The target was a bacterial DUF4375 domain-containing protein: MFSTILKKKLSNNQVANVFINAIFDSVDSGWKEIALLINEDPAFIESPNLSEEDSGLFGLIIIVGNLSFLESTFDNHQVVNIERIIFQKLSKIYGVTESQFQDLIREYQSFIKRVNRPSKNMVYGMSKAVFHKYNLNDFQDEYFKRLQNPNPLFLKRMDEVMKFYIWNWDAFLKKYKINS

The starting antibody Fv, numbered sequentially along each chain, was: VH: DVQLQESGPSLVKPSQTLSLTCSVTGDVDDNAMYSWIRKFPGNRLEYMGYVFVEEESSYNPSLKSRISITRDTSKNQYYLDLNSVTTEDTATYYCANDLLDYWGQGTLVTVSA VL: DIVLTQSPATLSVTPGNSVSLSCRASQSVKKFLHWYQQKSHESPRLLIKFRKFLESGIPSRFSGSGSGTDFTLSINSVETEDFGMYFCQQEYGFLFTFGGGTKLEIK

This is the structural model for those sequences.
Amino acid sequence: MFSTILKKKLSNNQVANVFINAIFDSVDSGWKEIALLINEDPAFIESPNLSEEDSGLFGLIIIVGNLSFLESTFDNHQVVNIERIIFQKLSKIYGVTESQFQDLIREYQSFIKRVNRPSKNMVYGMSKAVFHKYNLNDFQDEYFKRLQNPNPLFLKRMDEVMKFYIWNWDAFLKKYKINS
Amino acid sequence: DVQLQESGPSLVKPSQTLSLTCSVTGDVDDNAMYSWIRKFPGNRLEYMGYVFVEEESSYNPSLKSRISITRDTSKNQYYLDLNSVTTEDTATYYCANDLLDYWGQGTLVTVSA
Amino acid sequence: DIVLTQSPATLSVTPGNSVSLSCRASQSVKKFLHWYQQKSHESPRLLIKFRKFLESGIPSRFSGSGSGTDFTLSINSVETEDFGMYFCQQEYGFLFTFGGGTKLEIK
Repeated sequence: MFSTILKKKLSNNQVANVFINAIFDSVDSGWKEIALLINEDPAFIESPNLSEEDSGLFGLIIIVGNLSFLESTFDNHQVVNIERIIFQKLSKIYGVTESQFQDLIREYQSFIKRVNRPSKNMVYGMSKAVFHKYNLNDFQDEYFKRLQNPNPLFLKRMDEVMKFYIWNWDAFLKKYKINS
Repeated sequence: DVQLQESGPSLVKPSQTLSLTCSVTGDVDDNAMYSWIRKFPGNRLEYMGYVFVEEESSYNPSLKSRISITRDTSKNQYYLDLNSVTTEDTATYYCANDLLDYWGQGTLVTVSA
Repeated sequence: DIVLTQSPATLSVTPGNSVSLSCRASQSVKKFLHWYQQKSHESPRLLIKFRKFLESGIPSRFSGSGSGTDFTLSINSVETEDFGMYFCQQEYGFLFTFGGGTKLEIK
């Protein structure tokens, strides 16, 4: 009995396109519901009132989160090549130099790492980044506002939706092989 | 999937501290939240509180002076301590994960002289 | 505290008939209302999140509706495994609270 299942080969450029398109499609299709979840969360005594156009910071957080999972999925040589192409394409989309975009991503990576301690869970760090980057502390009750810490119930609700913004690289690699 | 199991004494004397353990197995996340809930005779449920990442906790105000919920992440164990118990604390005690998604089977604790 | 009042306290039904269980909140809980089932000697089982979304593995004969202060759990064509206790729970307040429960029993 022949196995007819063969992995289709993709270039580093094609993998970078899949990465970017998947993230932008997820953010574009999902941001309205994320904003509504935040605006209606009972942890906030006053609604943050995020608009449909406020997705920019969220998009950057999702990019940074997925870059972390990319690094755990591919070997070091592949990661370097794929990430170079990703930064090249994203800098064009954002209308900045590659150096400026790299600095922006490094800023977000450092921030997520800082707020995620002692946890190593990237989804938890991404949820805390949403809380801080959108200044959601301003809308909490006085107890949490004074502490400058997110209400844990808000974080837990955010975690439960944030995980769906992580691209499933395991499923991807069952179908595709990368040209070395 | 996670599995939760409560353990501890089934009989406690008035004025003592009730101490229970929740042991968690399966797909355990380090960002999970764990709660304690009790069911009194007559089927009334009472939320007692939770513990979250970095020992963040919150308690039912009616219990705040007597309750402590803590964790040992190296053992995947979560603890309830309820001080100065009375017969009114007789209940079945449950632990649950996250936003009460999965519950343990419960353990009946009787407070009696 | 947000008080959840469930009615009726006991509901006797012949298998095959349909029933509705009520949960009323003392103040608006918006969409943050969930339903649990607990059979004798079992742990509570989450049935419905956010008033109307069935959890994975829950039969389609279960449904939920309502918002704000008034919520309903419906069971279309009750089966013998459905008998037991049903609780509503609100997640809107910083302190979670539960209804007093409805016992569904065979008529």

All structures and binding effects here were computed, not measured in a laboratory.

The first mutant, H:F52H/H:E56P/L:Y92I, was expected to weaken binding (H: and L: mark the binder's heavy and light chains; unprefixed residues are the target's). In CDR-H2, H:Phe52 had rested against Tyr124, Pro152, Leu155 and Lys156, but the smaller, more polar histidine kept only Pro152. H:Pro56 gave up its own contact with Pro152, while L:Ile92 in CDR-L3 still met Pro42. The pose shifted, and the reduced packing probably outweighed new contacts from H:Glu55.

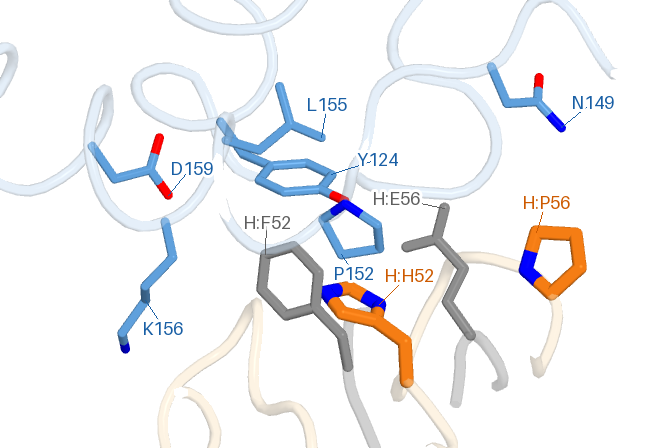
H:F52H and H:E56P are shown near Tyr124, Pro152 and Lys156, with old side chains gray, new ones orange and target residues blue. Only one of the repeated predictions is pictured each time, with dashes for its possible hydrogen bonds; a bond that most other predictions lack is treated as absent in the text.

Within the binder, the L:K49L/L:Y92F/L:F96L change sharply decreased predicted affinity. The framework residue L:Lys49 had formed a salt bridge with Glu160, which leucine cannot do, while L:Tyr92 and L:Phe96 had covered Pro42 and Leu153. No reliable pose emerged, so the responsible mutation remained unknown.

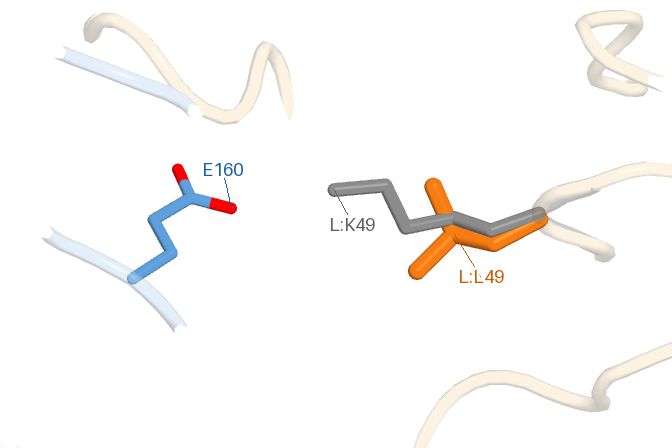
L:K49L is shown beside Glu160, with the mutant laid onto the earlier design's pose.

Adding H:F52Y/L:F32Y was predicted to make binding much weaker. Each mutation merely added a hydroxyl, one to the ring beside Pro152 and the other to the CDR-L1 ring lying against Pro42 and Arg157. A buried hydroxyl needs room and a hydrogen-bond partner, and perhaps one site lacked these, but there was no dependable structure to check.

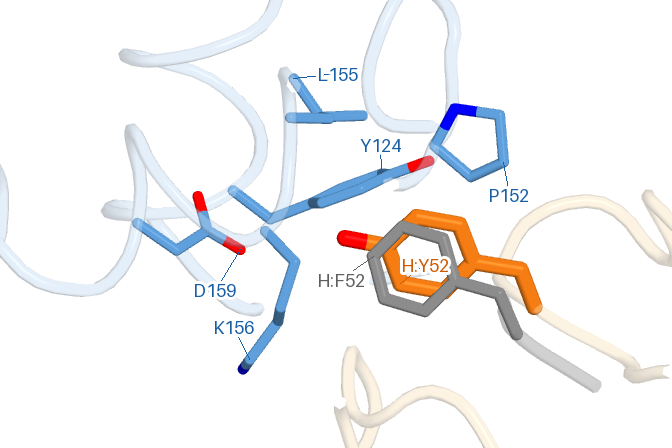
H:F52Y is shown with Tyr124, Pro152, Leu155 and Lys156.

H:E56I/L:K31R was expected to improve binding greatly, and it became the current lead. In CDR-L1, L:Lys31 had paired only with Glu40. Arginine, with its longer reach and broad charged tip, bridged Glu33 and Glu40 and lay along Leu36 and Leu37. H:Ile56 kept the Pro152 contact, offering that nonpolar ring a hydrocarbon in place of an acid. Both mutations made chemical sense, and either could have driven the gain.

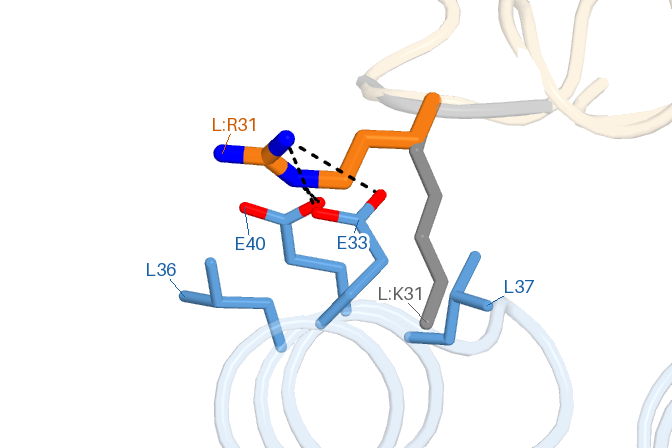
L:K31R is shown with Glu33, Leu36, Leu37 and Glu40, with the old binder laid onto the new pose.

The L:R31H/L:F32K/L:F50Y change caused a large drop in computed affinity and left the pose uncertain. Histidine is short and mostly neutral, a poor substitute between glutamates. Lysine put a positive charge where L:Phe32 had nestled against Leu37, Pro42 and Arg157. In CDR-L2, tyrosine added a hydroxyl to a ring that had touched Leu37, Arg157, Glu160 and Val161. Any of these could have been costly.

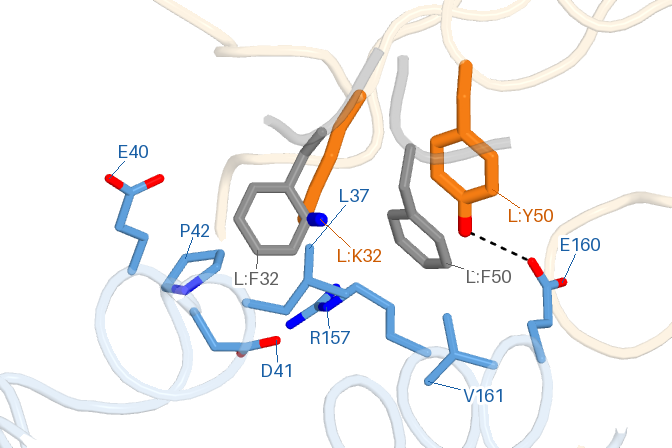
L:F32K and L:F50Y are shown with Leu37, Pro42, Arg157 and Val161.

Adding H:Y50W/L:R31K/L:Y92M made modelled binding far weaker. L:Lys31 touched Leu37 but formed none of the arginine's salt bridges. The bulkier H:Trp50 met Pro152 instead of Leu153, and nearby H:Ile56 lost Pro152, while L:Met92 stayed on Pro42. The result fitted a preference for arginine at L:31, although disturbance of CDR-H2 could also have explained it.

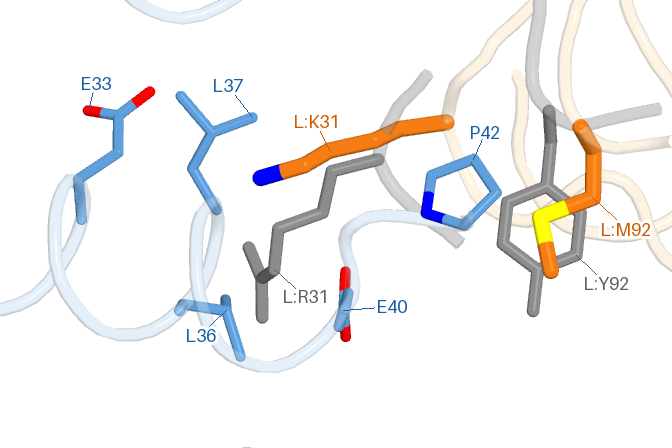
L:R31K and L:Y92M are shown with Glu33, Leu37, Glu40 and Pro42.

L:E91D was expected to improve binding, and this mutant took over as the current lead. The CDR-L3 glutamate had leaned on Arg157 and formed a salt bridge with it. Aspartate kept the bridge and added a hydrogen bond involving the backbone, while L:Phe53 gained contact with Val161. Here the credit belonged to a single mutation, and the shorter acid apparently allowed a better fit around Arg157.

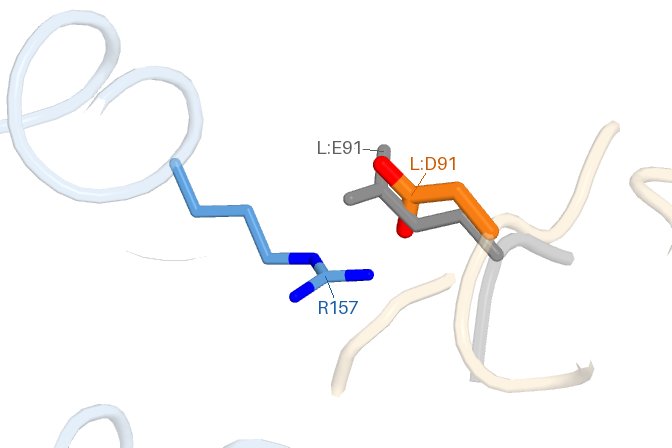
L:E91D is shown beside Arg157.

In CDR-H1, the H:D29L/H:N31M change decreased predicted affinity. H:Leu29 still touched Asn121 but could not keep the aspartate's hydrogen bond to it. H:Met31 stayed against Tyr124 and gained a backbone hydrogen bond there. Farther away, H:Ile56 lost Pro152 and L:Phe53 lost Leu37. This polar edge of the site seemed to offer little reward for hydrophobic side chains.

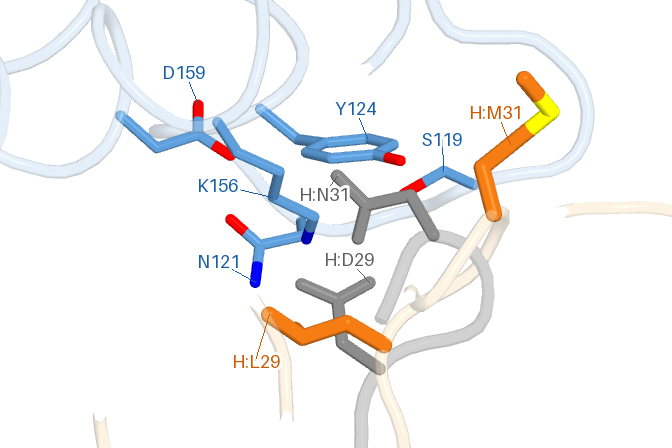
H:N31M and H:D29L are shown with Ser119, Asn121 and Tyr124.

Adding L:R51Y/L:F53N/L:Y92F was predicted to make binding weaker. In CDR-L2, L:Arg51 had formed a salt bridge with Glu33, and L:Phe53 had spanned Glu33, Leu37, Val161 and Phe164. Neither replacement held a lasting contact with the target, whereas L:Phe92 remained on Pro42. The likely cost was the loss of a charge pair together with the cover over a hydrophobic patch.

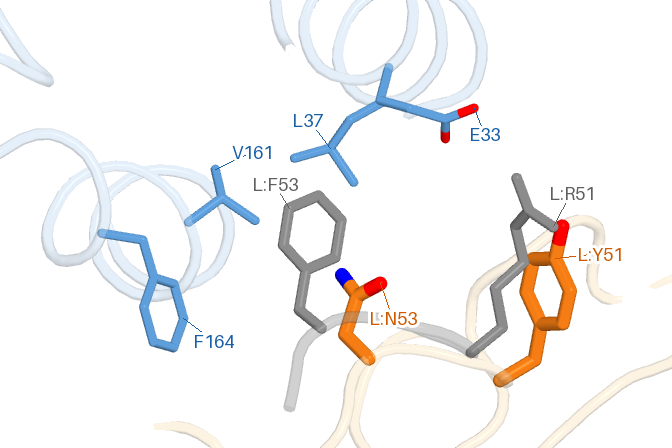
L:F53N and L:R51Y are shown with Glu33, Leu37, Val161 and Phe164.

H:D101S/L:L54I/L:L95P was expected to leave binding about as it was, and it was not carried forward. In CDR-H3, serine replaced an unfavorable approach between H:Asp101 and Glu160 with a hydrogen bond. Position L:54 only grazed Phe164 with either side chain, and L:95 stayed out of contact. Any benefit may have been offset in CDR-H1, where H:Asp29 lost its hydrogen bond to Asn121.

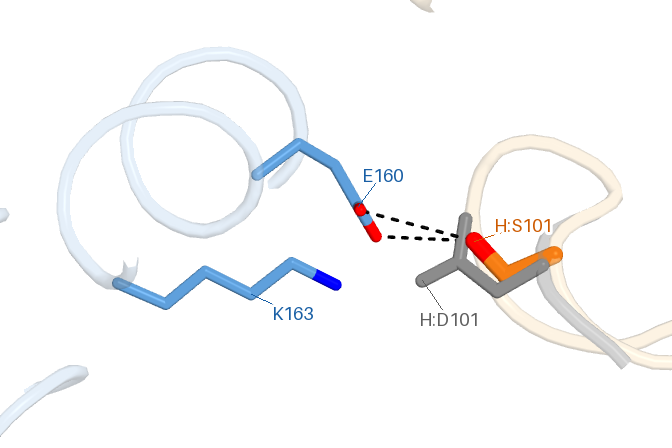
H:D101S is shown with Glu160 and Lys163.

The H:V53S/L:K52L/L:L54V change increased predicted affinity, giving a new current lead. L:Leu52 still lay against Glu33 but gave up the lysine's salt bridge. H:53 made no stable contact before or after, L:Val54 only brushed Phe164, and H:Phe52 actually lost Leu153 and Lys156. The contacts did not explain the gain. With L:Arg31 and L:Arg51 already serving Glu33, the lysine may simply have been dispensable.

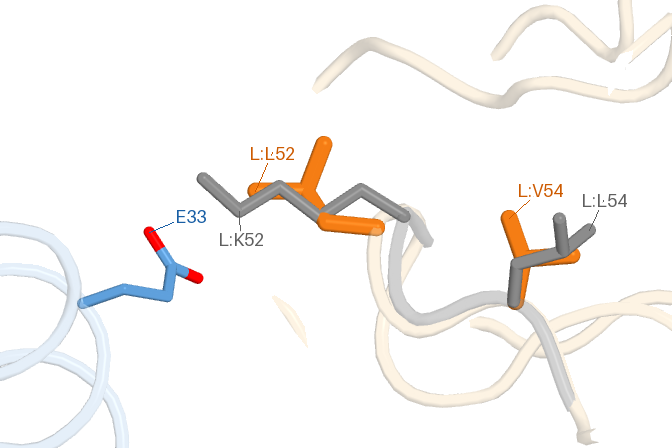
L:K52L and L:L54V are shown with Glu33.

Adding H:L99Q alone made computed binding much weaker. The CDR-H3 leucine had been seated against Lys156, Arg157 and Glu160, whereas glutamine only skimmed Lys156, Asp159, Glu160 and Lys163. A new salt bridge from H:Asp101 to Lys163 did not compensate. Charged residues have hydrocarbon stems, and these apparently formed a surface better suited to leucine than to a polar amide.

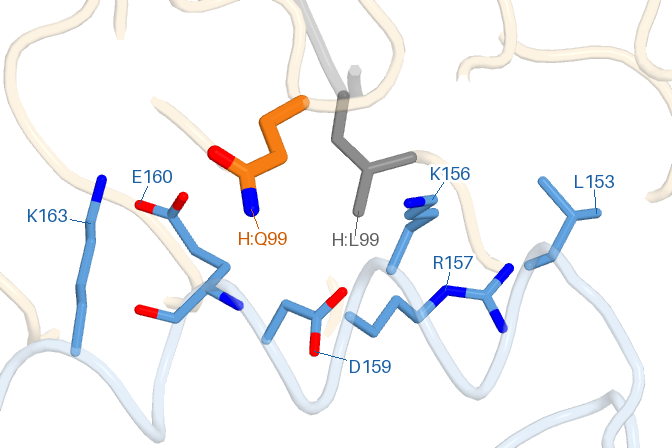
H:L99Q is shown with Lys156, Arg157, Glu160 and Lys163.

H:N31T/L:F53I was expected to weaken binding. H:Thr31 kept Tyr124 and the backbone bond to Lys156, trading a hydrogen bond with Ser119 for another with Lys156. L:Ile53 held only Phe164, letting go of Glu33, Leu37 and Val161, and L:Arg51 lost its bridge to Glu33. The isoleucine was the likelier cause, which suggested that hydrophobicity could not replace the ring's reach.

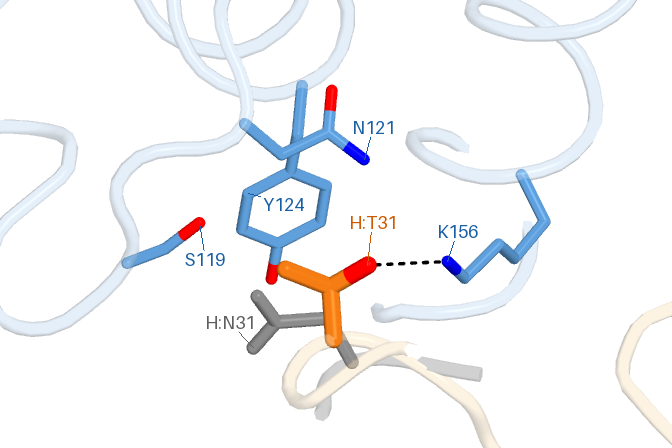
H:N31T is shown with Ser119, Tyr124 and Lys156.

The H:Y50N/H:L99R change sharply decreased predicted affinity, and no trustworthy pose was found. Asparagine removed the CDR-H2 ring that had rested on Leu153. Arginine brought bulk and positive charge to the leucine's seat beside Lys156 and Arg157. That fitted a need for a nonpolar residue at H:99, although the two effects could not be separated.

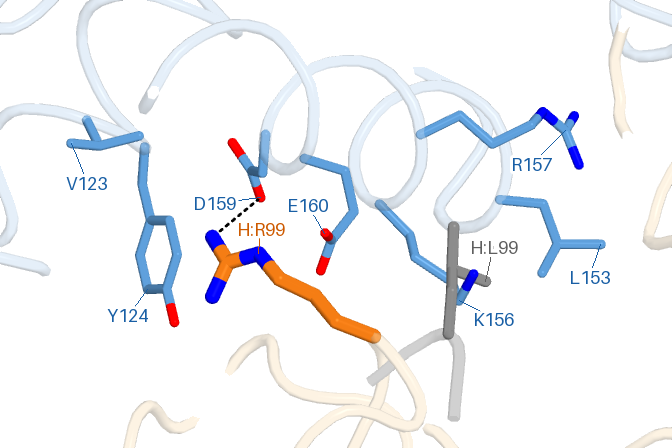
H:L99R is shown with Lys156, Arg157 and Glu160.

Adding H:F52W/L:F53V was predicted to make binding far weaker. H:Trp52 still touched Pro152, but H:Tyr50 lost Leu153 and H:Ile56 lost Pro152, as though the larger ring had displaced its neighbors. L:Val53, like isoleucine before it, reached only Phe164. Crowding on one side and underfilling on the other may both have contributed.

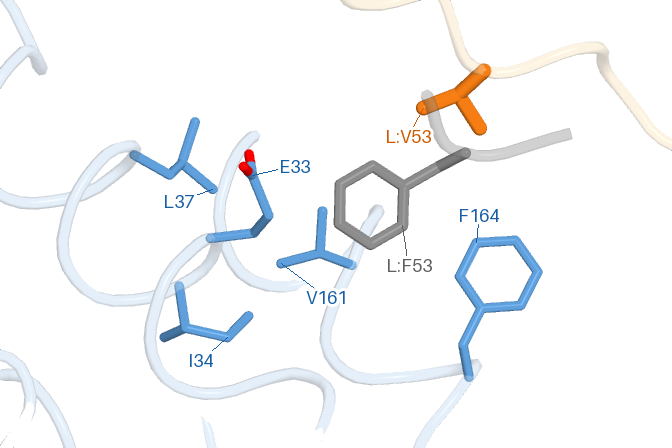
L:F53V is shown with Glu33, Leu37, Val161 and Phe164.

L:F50W/L:E55W was expected to weaken binding greatly. L:Trp50 kept Arg157, Glu160 and Val161 but lost Leu37. Also in CDR-L2, L:Trp55 rested on Glu160, removing the glutamate's repulsion there but sacrificing its salt bridge to Lys163. H:Leu99 lost Glu160 and H:Tyr50 lost Leu153, so the added bulk may have unsettled the central packing.

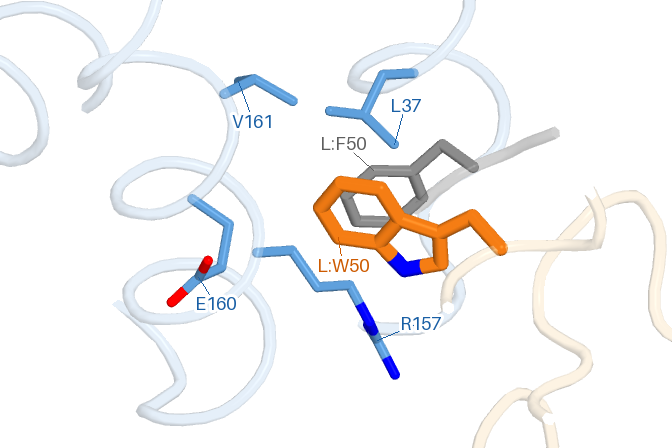
L:F50W is shown with Leu37, Arg157, Glu160 and Val161.

The best design therefore carried H:V53S/H:E56I/L:K31R/L:K52L/L:L54V/L:E91D. It had a confidently modelled interface and was predicted to bind far better than the starting antibody.

Its sequence was: VH: DVQLQESGPSLVKPSQTLSLTCSVTGDVDDNAMYSWIRKFPGNRLEYMGYVFSEEISSYNPSLKSRISITRDTSKNQYYLDLNSVTTEDTATYYCANDLLDYWGQGTLVTVSA VL: DIVLTQSPATLSVTPGNSVSLSCRASQSVKRFLHWYQQKSHESPRLLIKFRLFVESGIPSRFSGSGSGTDFTLSINSVETEDFGMYFCQQDYGFLFTFGGGTKLEIK

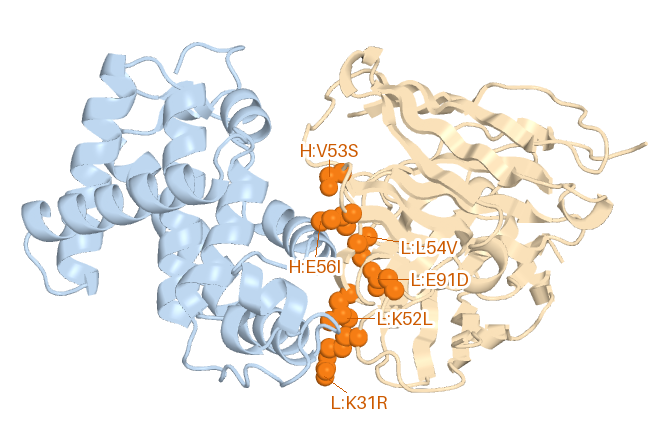
The whole final complex is shown with the target pale blue, the binder pale orange and the side chains that differ from the start as orange spheres.

Overall, the predictions favored well-fitted hydrophobic side chains flanked by complementary charges. The clearest preferences, each isolated by a single mutation, were for a short acid at L:91 facing Arg157 and for leucine at H:99 against Lys156, Arg157 and Glu160. The better designs also placed arginines at L:31 and L:51 toward the acidic patch of Glu33 and Glu40, and acids at H:98 and L:55 toward Lys156 and Lys163.

Between these charges, the predictions favored phenylalanines at L:32, L:50 and L:53, covering the surface from Pro42 across Leu37 to Val161 and Phe164. Pro152 and Leu153 were served by H:Tyr50, H:Phe52, H:Ile56 and L:Phe96, and the edge at Ser119 and Asn121 by small polar residues in CDR-H1. The changes to avoid, on evidence mostly from combined mutations, were polar or charged residues at H:99, smaller side chains at L:53, and hydroxyls or tryptophans at aromatic positions that already fitted.